The target was a CENP-V/GFA domain-containing protein from the fungal order Hypocreales, and the sequence used may represent one domain of it.

Target sequence: MSIIGHCNCEAVSVELEVGEQKLSSMTCYCKNCARAGAGYSINYMVDQANVTIKDPTGALQTYVDTKTTSGKPMDRLFCGKCGSAVLSQTTDGKSTGKVFLKATLFDEQAAPFVELYTASRSDWQPAVAGTIQK

The binding site lay across several strands and neighbouring loops, with exposed hydrophobic residues such as M26, M45, F100, F113 and L116 alongside the lysines K72, K98 and K134. The binder was a helical miniprotein of 83 residues.

Starting binder: GRILRAAQRRARQMRAAVRARDEAEFDRLGKEYMRRFRNDERSKRVLARLIGALIVGGKDPFIAIMAKHATDDELNEAIRLAH

Predicted complex (target, then binder):
């Protein structure tokens, strides 16, 4: 079974193979995710092999983010036409094999199981009930 | 090295506890994993591989157990290294 998502202008679409597995998302409040998103990002961590990107017009762009908390470079893929974030992955992706696929590409998002870097969350944003707070 | 191989053996035992749905054994092993290996650089990658596998596999109860034994910084780093 797979689900289909797309960027705002629909130039970039993605297919995620989920099989029969229940999806759970993660939020991230680190400053880079806050700036790239809406004060946080919401992600599916998945195997790269289960993600297919369709980009017939060549809209997809890569920003190599070298100012990460870990110090490792991270590729942030986004649509160059509409700005929608698509996914992120460390630059040495062979050692990980996993990506953070942006759940907001899909019309519905699975609920998060964990929220990351919550020390950076703004005081007015509540924690999602029932999640692990880190 | 010897420390790295020990961390890898413990992670394999922890994966076996997940397959057996044995939360108590996983809890015991996870507590000892952090106690012994938390300061070893290469063992951080072993933890990251374990955490990444649990996330992709939808093993939320086991992730919650590790969240009890790892600090916020340690879990955040493991997840970032897994991705």
């Amino acid at each position: 079974m797979s689900i289909i998502g797309h960027c705002n202008c629909e130039a970039v679409s993605v297919e995620l193979e989920v099989g029969e597995q229940k999806l759970s998302s993660m939020t991230c409040y680190c400053k880079n995710c806050a700036r790239a998103g809406a004060g946080y990002s919401i992600n599916y961590m998945v195997d790269q092999a289960n993600v297919t990107i369709k980009d017939p017009t060549g809209a997809l762009q890569t920003y190599v983010d070298t100012k990460t908390t870990s110090g490792k470079p991270m590729d942030r893929l986004f649509c160059g036409k509409c700005g929608s974030a698509v996914l992120s992955q460390t630059t040495d992706g062979k050692s990980t094999g996993k990506v953070f696929l942006k759940a907001t590409l899909f019309d519905e998002q699975a609920a998060p199981f964990v929220e990351l870097y919550t020390a950076s969350r703004s005081d007015w944003q509540p924690a999602v009930a029932g999640t692990i707070q880190k | 090295g010897r420390i790295l191989r020990a961390a890898q053996r413990r992670a394999r035992q922890m994966r076996a506890a997940v397959r057996a749905r044995d939360e108590a054994e996983f809890d015991r092993l996870g507590k000892e994993y952090m106690r012994r290996f938390r300061n070893d650089e290469r063992s951080k990658r072993v933890l990251a591989r374990l955490i990444g596998a649990l996330i992709v596999g939808g093993k939320d109860p086991f992730i919650a157990i590790m969240a009890k034994h790892a600090t916020d910084d340690e879990l955040n780093e493991a997840i970032r290294l897994a991705h």

Binder helix 3 placed I55 and V56 against target M45, helix 4 met target F113 and I132, and helix 5 reached from target K134 to F100. All structures were computed, and every effect on binding was judged from a model's assessment of the predicted interface rather than measured. Each round altered the current lead, meaning the best-ranked design up to that point, and was compared with it. All substitutions were in the binder.

## Round 1: E32->R, D72->N, R80->D

Binder E32, in helix 2, had no steady contact with the target. In helix 5, D72 formed a salt bridge with target K134, and R80 rested on target Y117. Predicted binding after E32->R, D72->N and R80->D was weaker, so the starting design remained the lead.

The variant could not be placed on the target with confidence. Losing the salt bridge or shortening residue 80 may have hurt, but neither change was isolated.

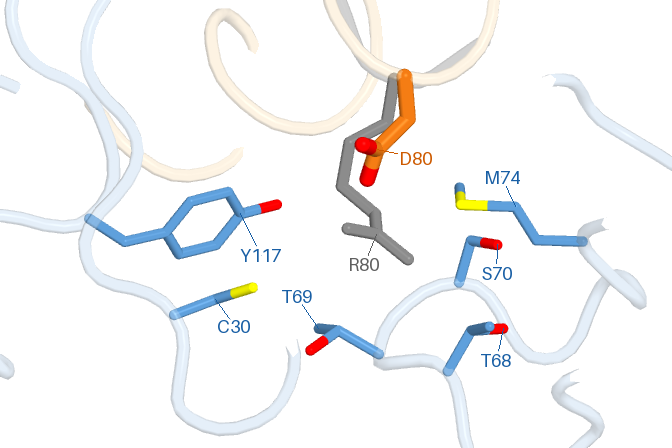
R80->D near target S70, M74 and Y117, with the variant laid onto the earlier pose, the old side chain gray, the new one orange and target residues blue. Here and below, any dashes link polar atoms that lie close in one sampled model; the text goes by what most predictions agree on, which may be fewer bonds.

## Round 2: R49->K, R80->I

R49->K changed a helix 3 residue that only grazed target S95, while R80->I replaced the arginine lying on target Y117. This variant was predicted to bind about as well as the current lead and was not kept.

Binder K49 made no steady contact, and I80 touched target K72, F100 and Y117. Position 80 appeared to accept a hydrophobic side chain, although the added contacts brought no evident gain.

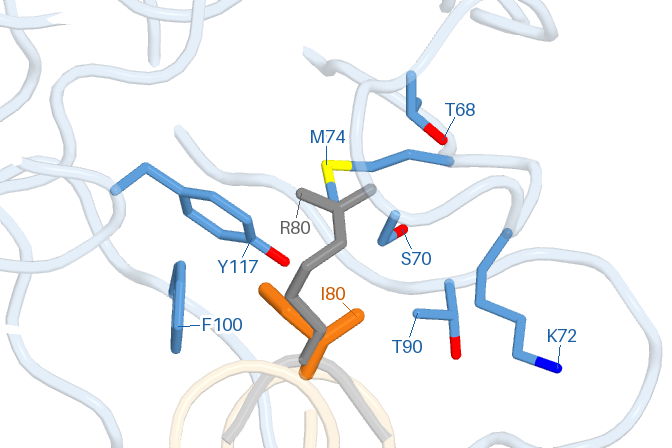
R80->I among target K72, F100 and Y117.

## Round 3: H83->V

The binder's terminal H83 lay against target M74, V99 and F100 and hydrogen-bonded to target S88 and T90. The modelled complex suggested that H83->V tightened binding, and the variant became the current lead.

V83 kept the backbone hydrogen bond to target T90 and nestled against M45, K98, V99 and F100. Binder N76 also gained a hydrogen bond to the backbone of target Y117. A compact nonpolar group probably suited these largely hydrophobic surroundings well enough to outweigh the lost bonds to target S88.

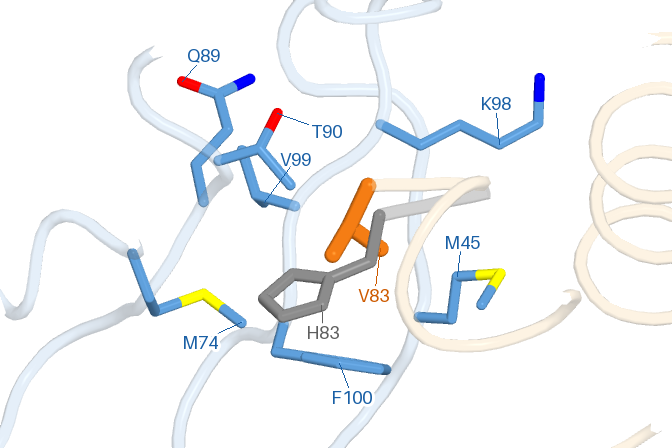
H83->V beside target M45, T90, K98, V99 and F100.

## Round 4: V56->H, D72->Q

Binder V56, in helix 3, sat against target M45, V46 and K98, with its backbone hydrogen-bonded to target Q21. Binder D72 paired with target K134. With V56->H and D72->Q, predicted affinity fell sharply, and both were discarded.

No reliable pose emerged. The larger, more polar histidine may have fitted poorly in the valine's place, though removing the charge at 72 could also have contributed.

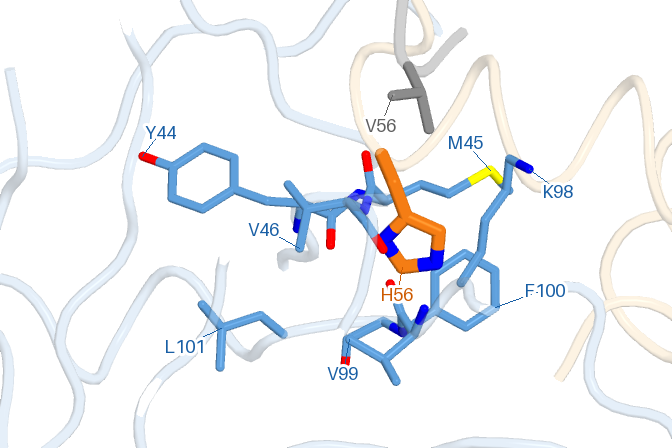
V56->H near target M45, V46 and K98, with the variant laid onto the earlier pose.

## Round 5: V56->T, R80->D

V56->T exchanged a methyl for a hydroxyl beside target M45 and V46. R80->D replaced an arginine that now touched target M74 and Y117, close to the like charge of target R76. Computed binding after these substitutions was far weaker, and the lead was unchanged.

The model again found no convincing placement. Threonine nearly matches valine in shape, so burying its hydroxyl may have been costly. However, R80->D had also appeared in the weaker variant of round 1 and could share the blame.

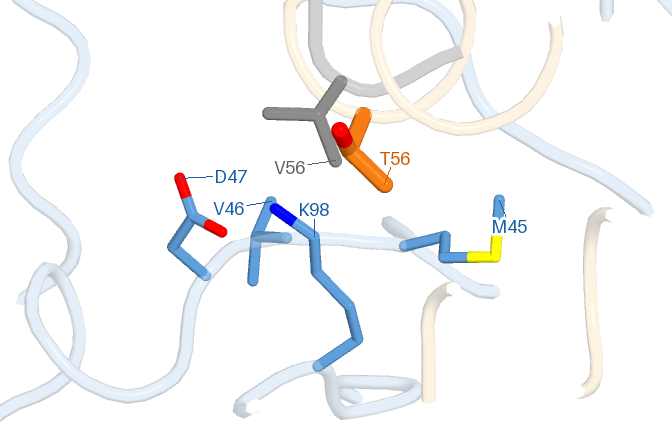
V56->T beside target M45, V46, D47 and K98.

## Round 6: A53->D, A64->R

Binder A53, in helix 3, scarcely reached target K98, and A64, in helix 4, just brushed target I132. The variant with A53->D and A64->R was predicted to bind far better and became the current lead.

D53 formed a salt bridge with target K98. R64 lay along target I132 and hydrogen-bonded to the backbone of G130, while binder V83 gained a backbone bond to target G93. The longer side chains seemed to reach partners that alanine could not, although the credit could not be divided here.

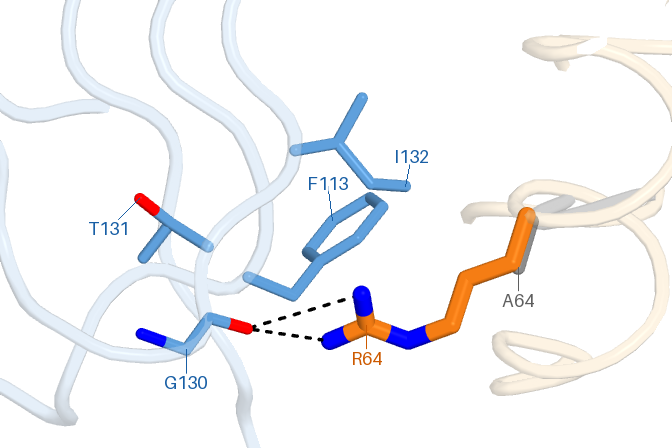
A64->R near target F113, G130 and I132.

## Round 7: I79->W, A82->S

In helix 5, binder I79 contacted target F100 and L116, while A82 touched target M45 and made a backbone hydrogen bond to T96. Modelling suggested that I79->W with A82->S greatly loosened binding, so neither was retained.

S82 preserved the alanine's contacts. W79 lost target F100 and lay against M26, M45, V114 and L116, and binder V83 lost its bond to target G93. The bulky indole may have disturbed the seating of the binder's C-terminal end, though a cost from serine could not be excluded.

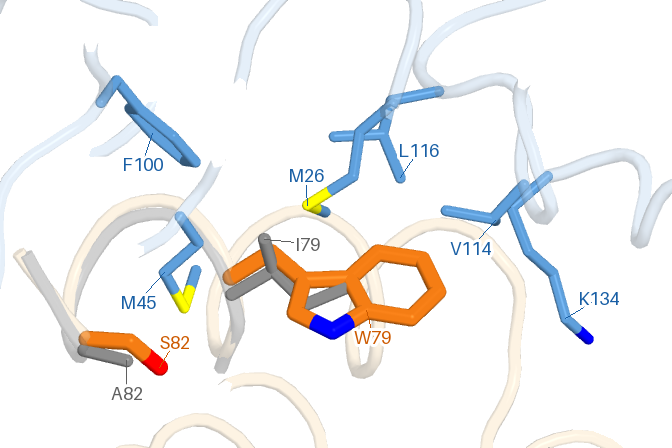
I79->W and A82->S with target M26, M45, F100, V114 and L116.

## Round 8: V56->D, L81->K

V56->D put a charge at the position facing target M45, V46 and K98, and L81->K replaced a helix 5 leucine resting on target K72. Predicted affinity dropped steeply, and the current lead stood.

D56 made a salt bridge with target K98 and a hydrogen bond to the backbone of D47, but it lost M45 and sat near D47's negative charge. Binder K81 left target K72 and only skimmed T96. Charge repulsion and lost nonpolar contact probably outweighed the new bonds.

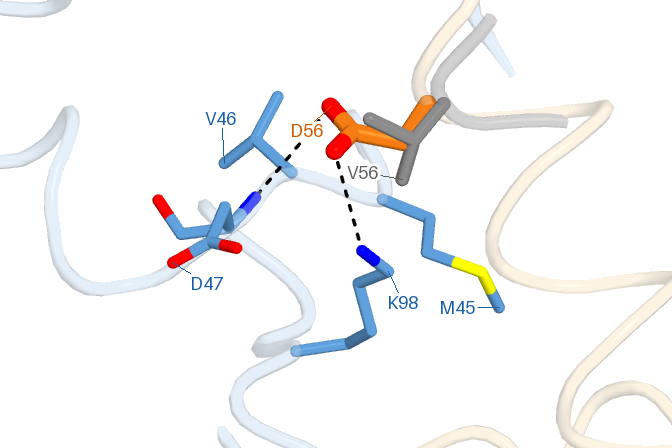
V56->D among target M45, V46, D47 and K98.

## Round 9: A67->K, N76->W, I79->F

Binder A67, in helix 4, touched target I132 and bonded through its backbone to K134. N76 hydrogen-bonded to the backbones of target Y117 and K134, and I79 met target F100 and L116. Binding after A67->K, N76->W and I79->F was predicted to be much weaker, and the set was dropped.

The binder shifted. K67 bonded to the backbone of target G130, W76 lay on target M26, V114, L116 and K134, and F79 moved to target S24, F113 and V114. The asparagine's hydrogen bonds and binder D53's salt bridge disappeared. Two added aromatic groups may have been more than the original pose could accommodate.

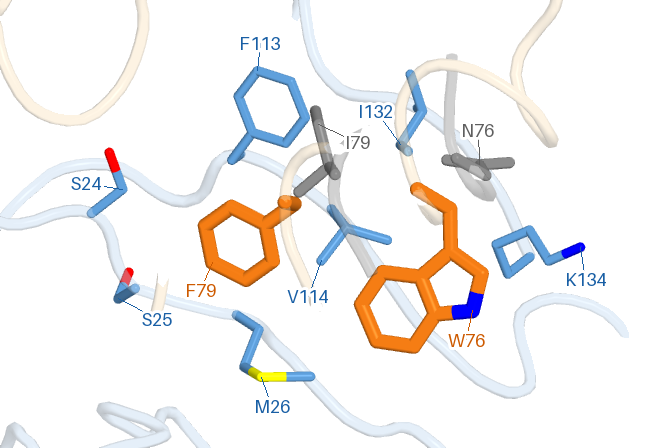
N76->W and I79->F near target M26, F113, V114 and K134, with the old binder laid onto the new pose.

## Round 10: G52->Q

G52->Q added a side chain in helix 3, where glycine had made only faint contact with target M45 and K98. This variant was expected to bind far worse and was set aside.

Q52 pressed against both target residues, while binder R80 lost contact with target M74 and A82 lost its bond to target T96. Glycine probably left room for the helix to approach closely, and filling that space appeared to disturb contacts elsewhere.

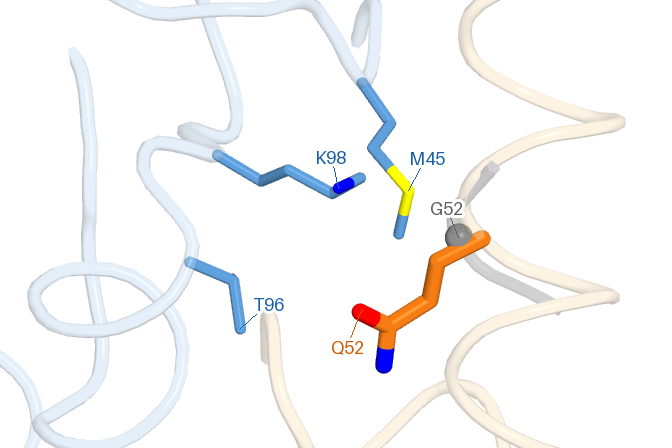
G52->Q beside target M45, T96 and K98.

## Round 11: R45->H, G58->L

Binder R45, in helix 3, formed a salt bridge with target D92 while lying near the positive target K72. The loop residue G58 barely reached target Q21. The modelled complex indicated looser binding with R45->H and G58->L, leaving the lead in place.

L58 settled against target Q21, but H45 lost the salt bridge and merely grazed target K72. Either that loss or the removal of a flexible loop glycine could explain the result.

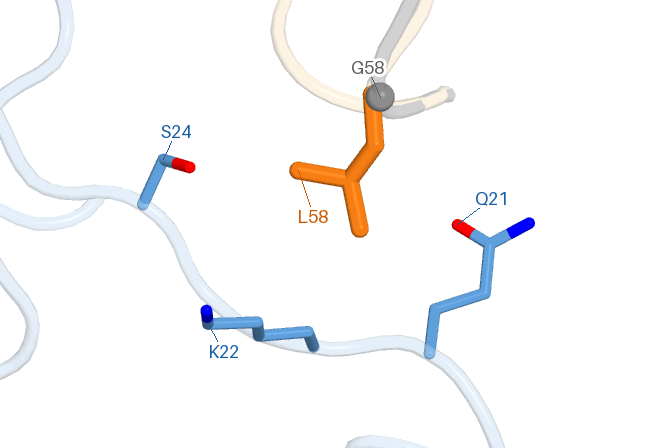
G58->L near target Q21, K22 and S24.

## Round 12: D60->I, L75->F

Binder D60, in helix 4, lay against target F113, and L75, in helix 5, against target K134. Predicted affinity rose with D60->I and L75->F, and both were carried forward.

I60 kept the contact with target F113, and F75 reached target L116 as well as K134. Binder I79 added contacts with target M26 and M45. Together, the substitutions plausibly made the hydrophobic face more continuous, replacing a charge beside an aromatic ring and filling space near a leucine.

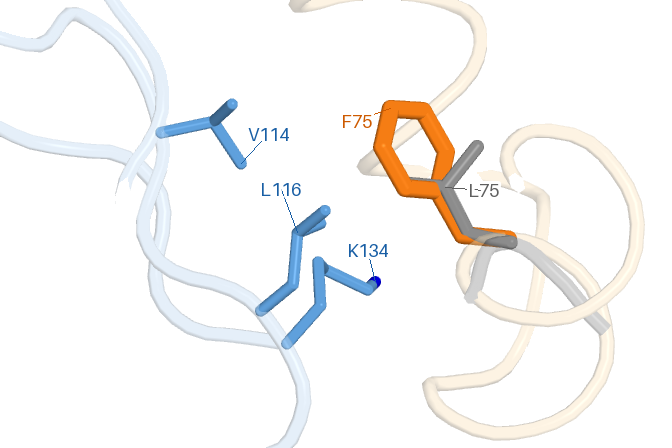
L75->F beside target V114, L116 and K134.

## Round 13: I63->V, A70->M, R80->M

Binder I63, in helix 4, touched target F113, and the loop residue A70 bonded through its backbone to target K134. Binder R80 lay on target S70 and Y117, near R76. Computed binding after I63->V, A70->M and R80->M was stronger, giving a new lead.

V63 and M70 kept their predecessors' contacts, and binder I60 gained target S24. M80 added target F100 and removed the like-charge pairing with target R76. A long, uncharged side chain there was a plausible source of the gain, but it was not isolated, and the nonpolar I80 had brought no clear benefit in round 2.

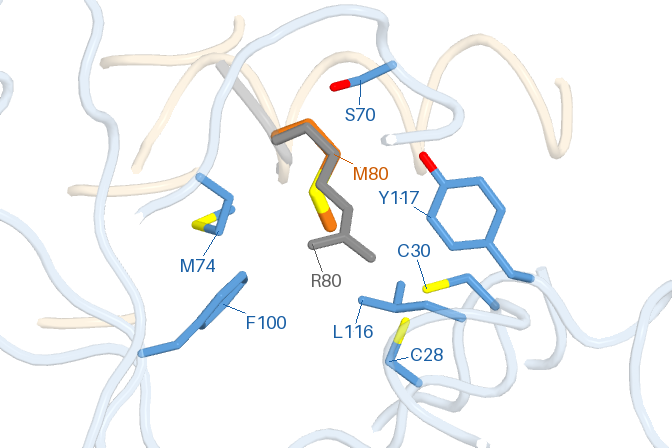
R80->M among target S70, M74, F100 and Y117.

## Round 14: I55->M, F75->R, I79->E

Binder I55, in helix 3, contacted target M26, M45 and F113. F75 touched target L116 and K134, and I79 covered target M26, M45, F100 and L116. The variant with I55->M, F75->R and I79->E was predicted to bind far worse and was not adopted.

Its pose was too uncertain to interpret. Placing glutamate on a hydrophobic patch was a likely penalty, as was bringing arginine close to target K134. The effect of I55->M alone remained unknown.

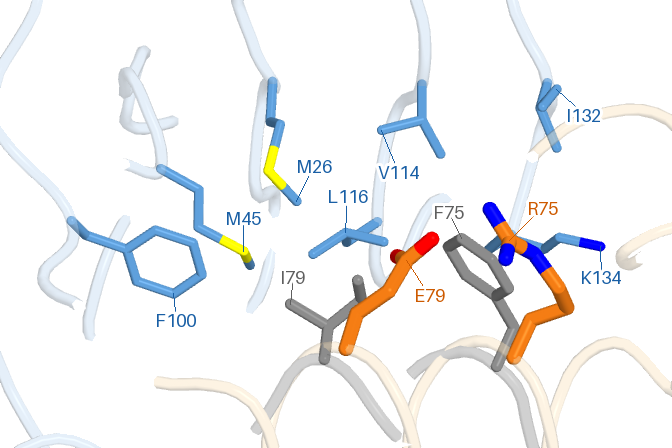
I79->E and F75->R with target M26, M45, F100, L116 and K134.

## Round 15: R49->W, R64->E

Binder R49 sat near the like charge of target K98, while R64 touched target I132 and bonded to the backbone of G130. Modelling suggested that R49->W with R64->E left binding essentially unchanged, so the current lead stayed.

W49 rested on target T96, and binder F75 gained target V114. E64 lost the hydrogen bond but still touched target I132. Tolerance of this charge reversal suggested that arginine was dispensable at 64, unless gains elsewhere masked its loss.

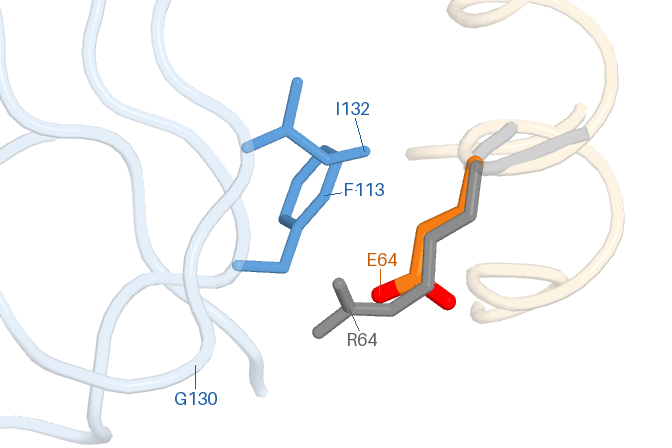
R64->E near target F113, G130 and I132.

## Round 16: R49->L, R64->I

R49->L and R64->I replaced the same arginines, one near target K98 and the other on target G130 and I132, with aliphatic residues. Predicted affinity stayed about level, and neither was kept.

L49 met target T96, and I64 retained target I132. Elsewhere, binder F75 and V83 gained contacts while A67 and I79 lost some, so small effects may have cancelled.

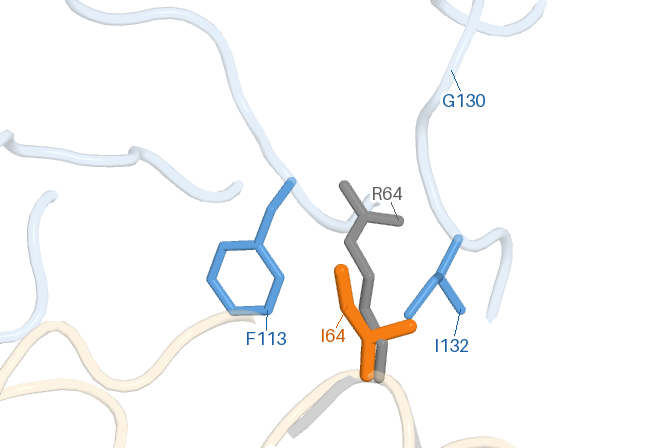
R64->I beside target F113, G130 and I132.

## Round 17: G58->H, R64->I

G58->H changed the loop glycine that skimmed target Q21, and R64->I again replaced the arginine contacting target G130 and I132. Binding after this pair was predicted to be about the same, and the lead was retained.

H58 leaned on target Q21, and I64 stayed on target I132. Position 58 therefore seemed not to require glycine, which pointed tentatively to R45->H, or to leucine specifically, as the problem in round 11.

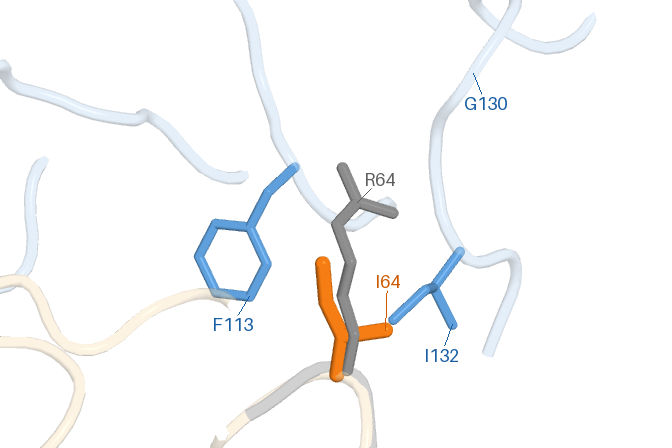
R64->I with target F113, G130 and I132.

## What the predictions favored

The best design overall came from round 13 and carried A53->D, D60->I, I63->V, A64->R, A70->M, L75->F, R80->M and H83->V. Its interface was modelled with confidence, and its predicted binding ranked far above that of the starting design.

Final binder: GRILRAAQRRARQMRAAVRARDEAEFDRLGKEYMRRFRNDERSKRVLARLIGDLIVGGKIPFVRIMAKHMTDDEFNEAIMLAV

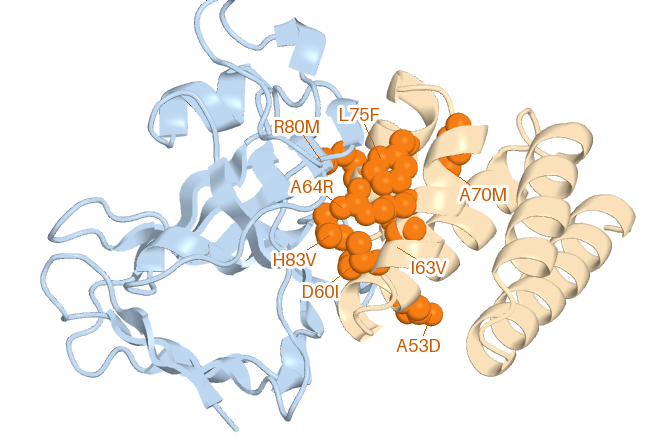
The whole final complex, with the target pale blue, the binder pale orange and side chains that differ from the start shown as orange spheres.

The predictions favored a hydrophobic binder face with moderately sized side chains at its centre: I55, V56, I79 and V83 over target M26, M45, V46 and F100. Valine at 83 was the only gain traced to a single substitution. Around this centre, the preferred design placed I60 and V63 on target F113, F75 on target L116, and M80 on target F100 and Y117.

Polar contacts bordered that face. The favored arrangement paired an acid at binder 53 with target K98, kept binder N76 bonded to the backbones of target Y117 and K134, and held target K134 through the binder backbone at 67 and 70. Binder positions 49, 58 and 64 looked more permissive, with every replacement at 64 touching target I132.

The predictions argued for keeping glycine at binder 52, where glutamine alone was very costly. With less certainty, because the substitutions came in groups, they also argued against polar or charged residues at 56, aromatic bulk at 76 or 79, charge at 75 or 79, and aspartate at 80.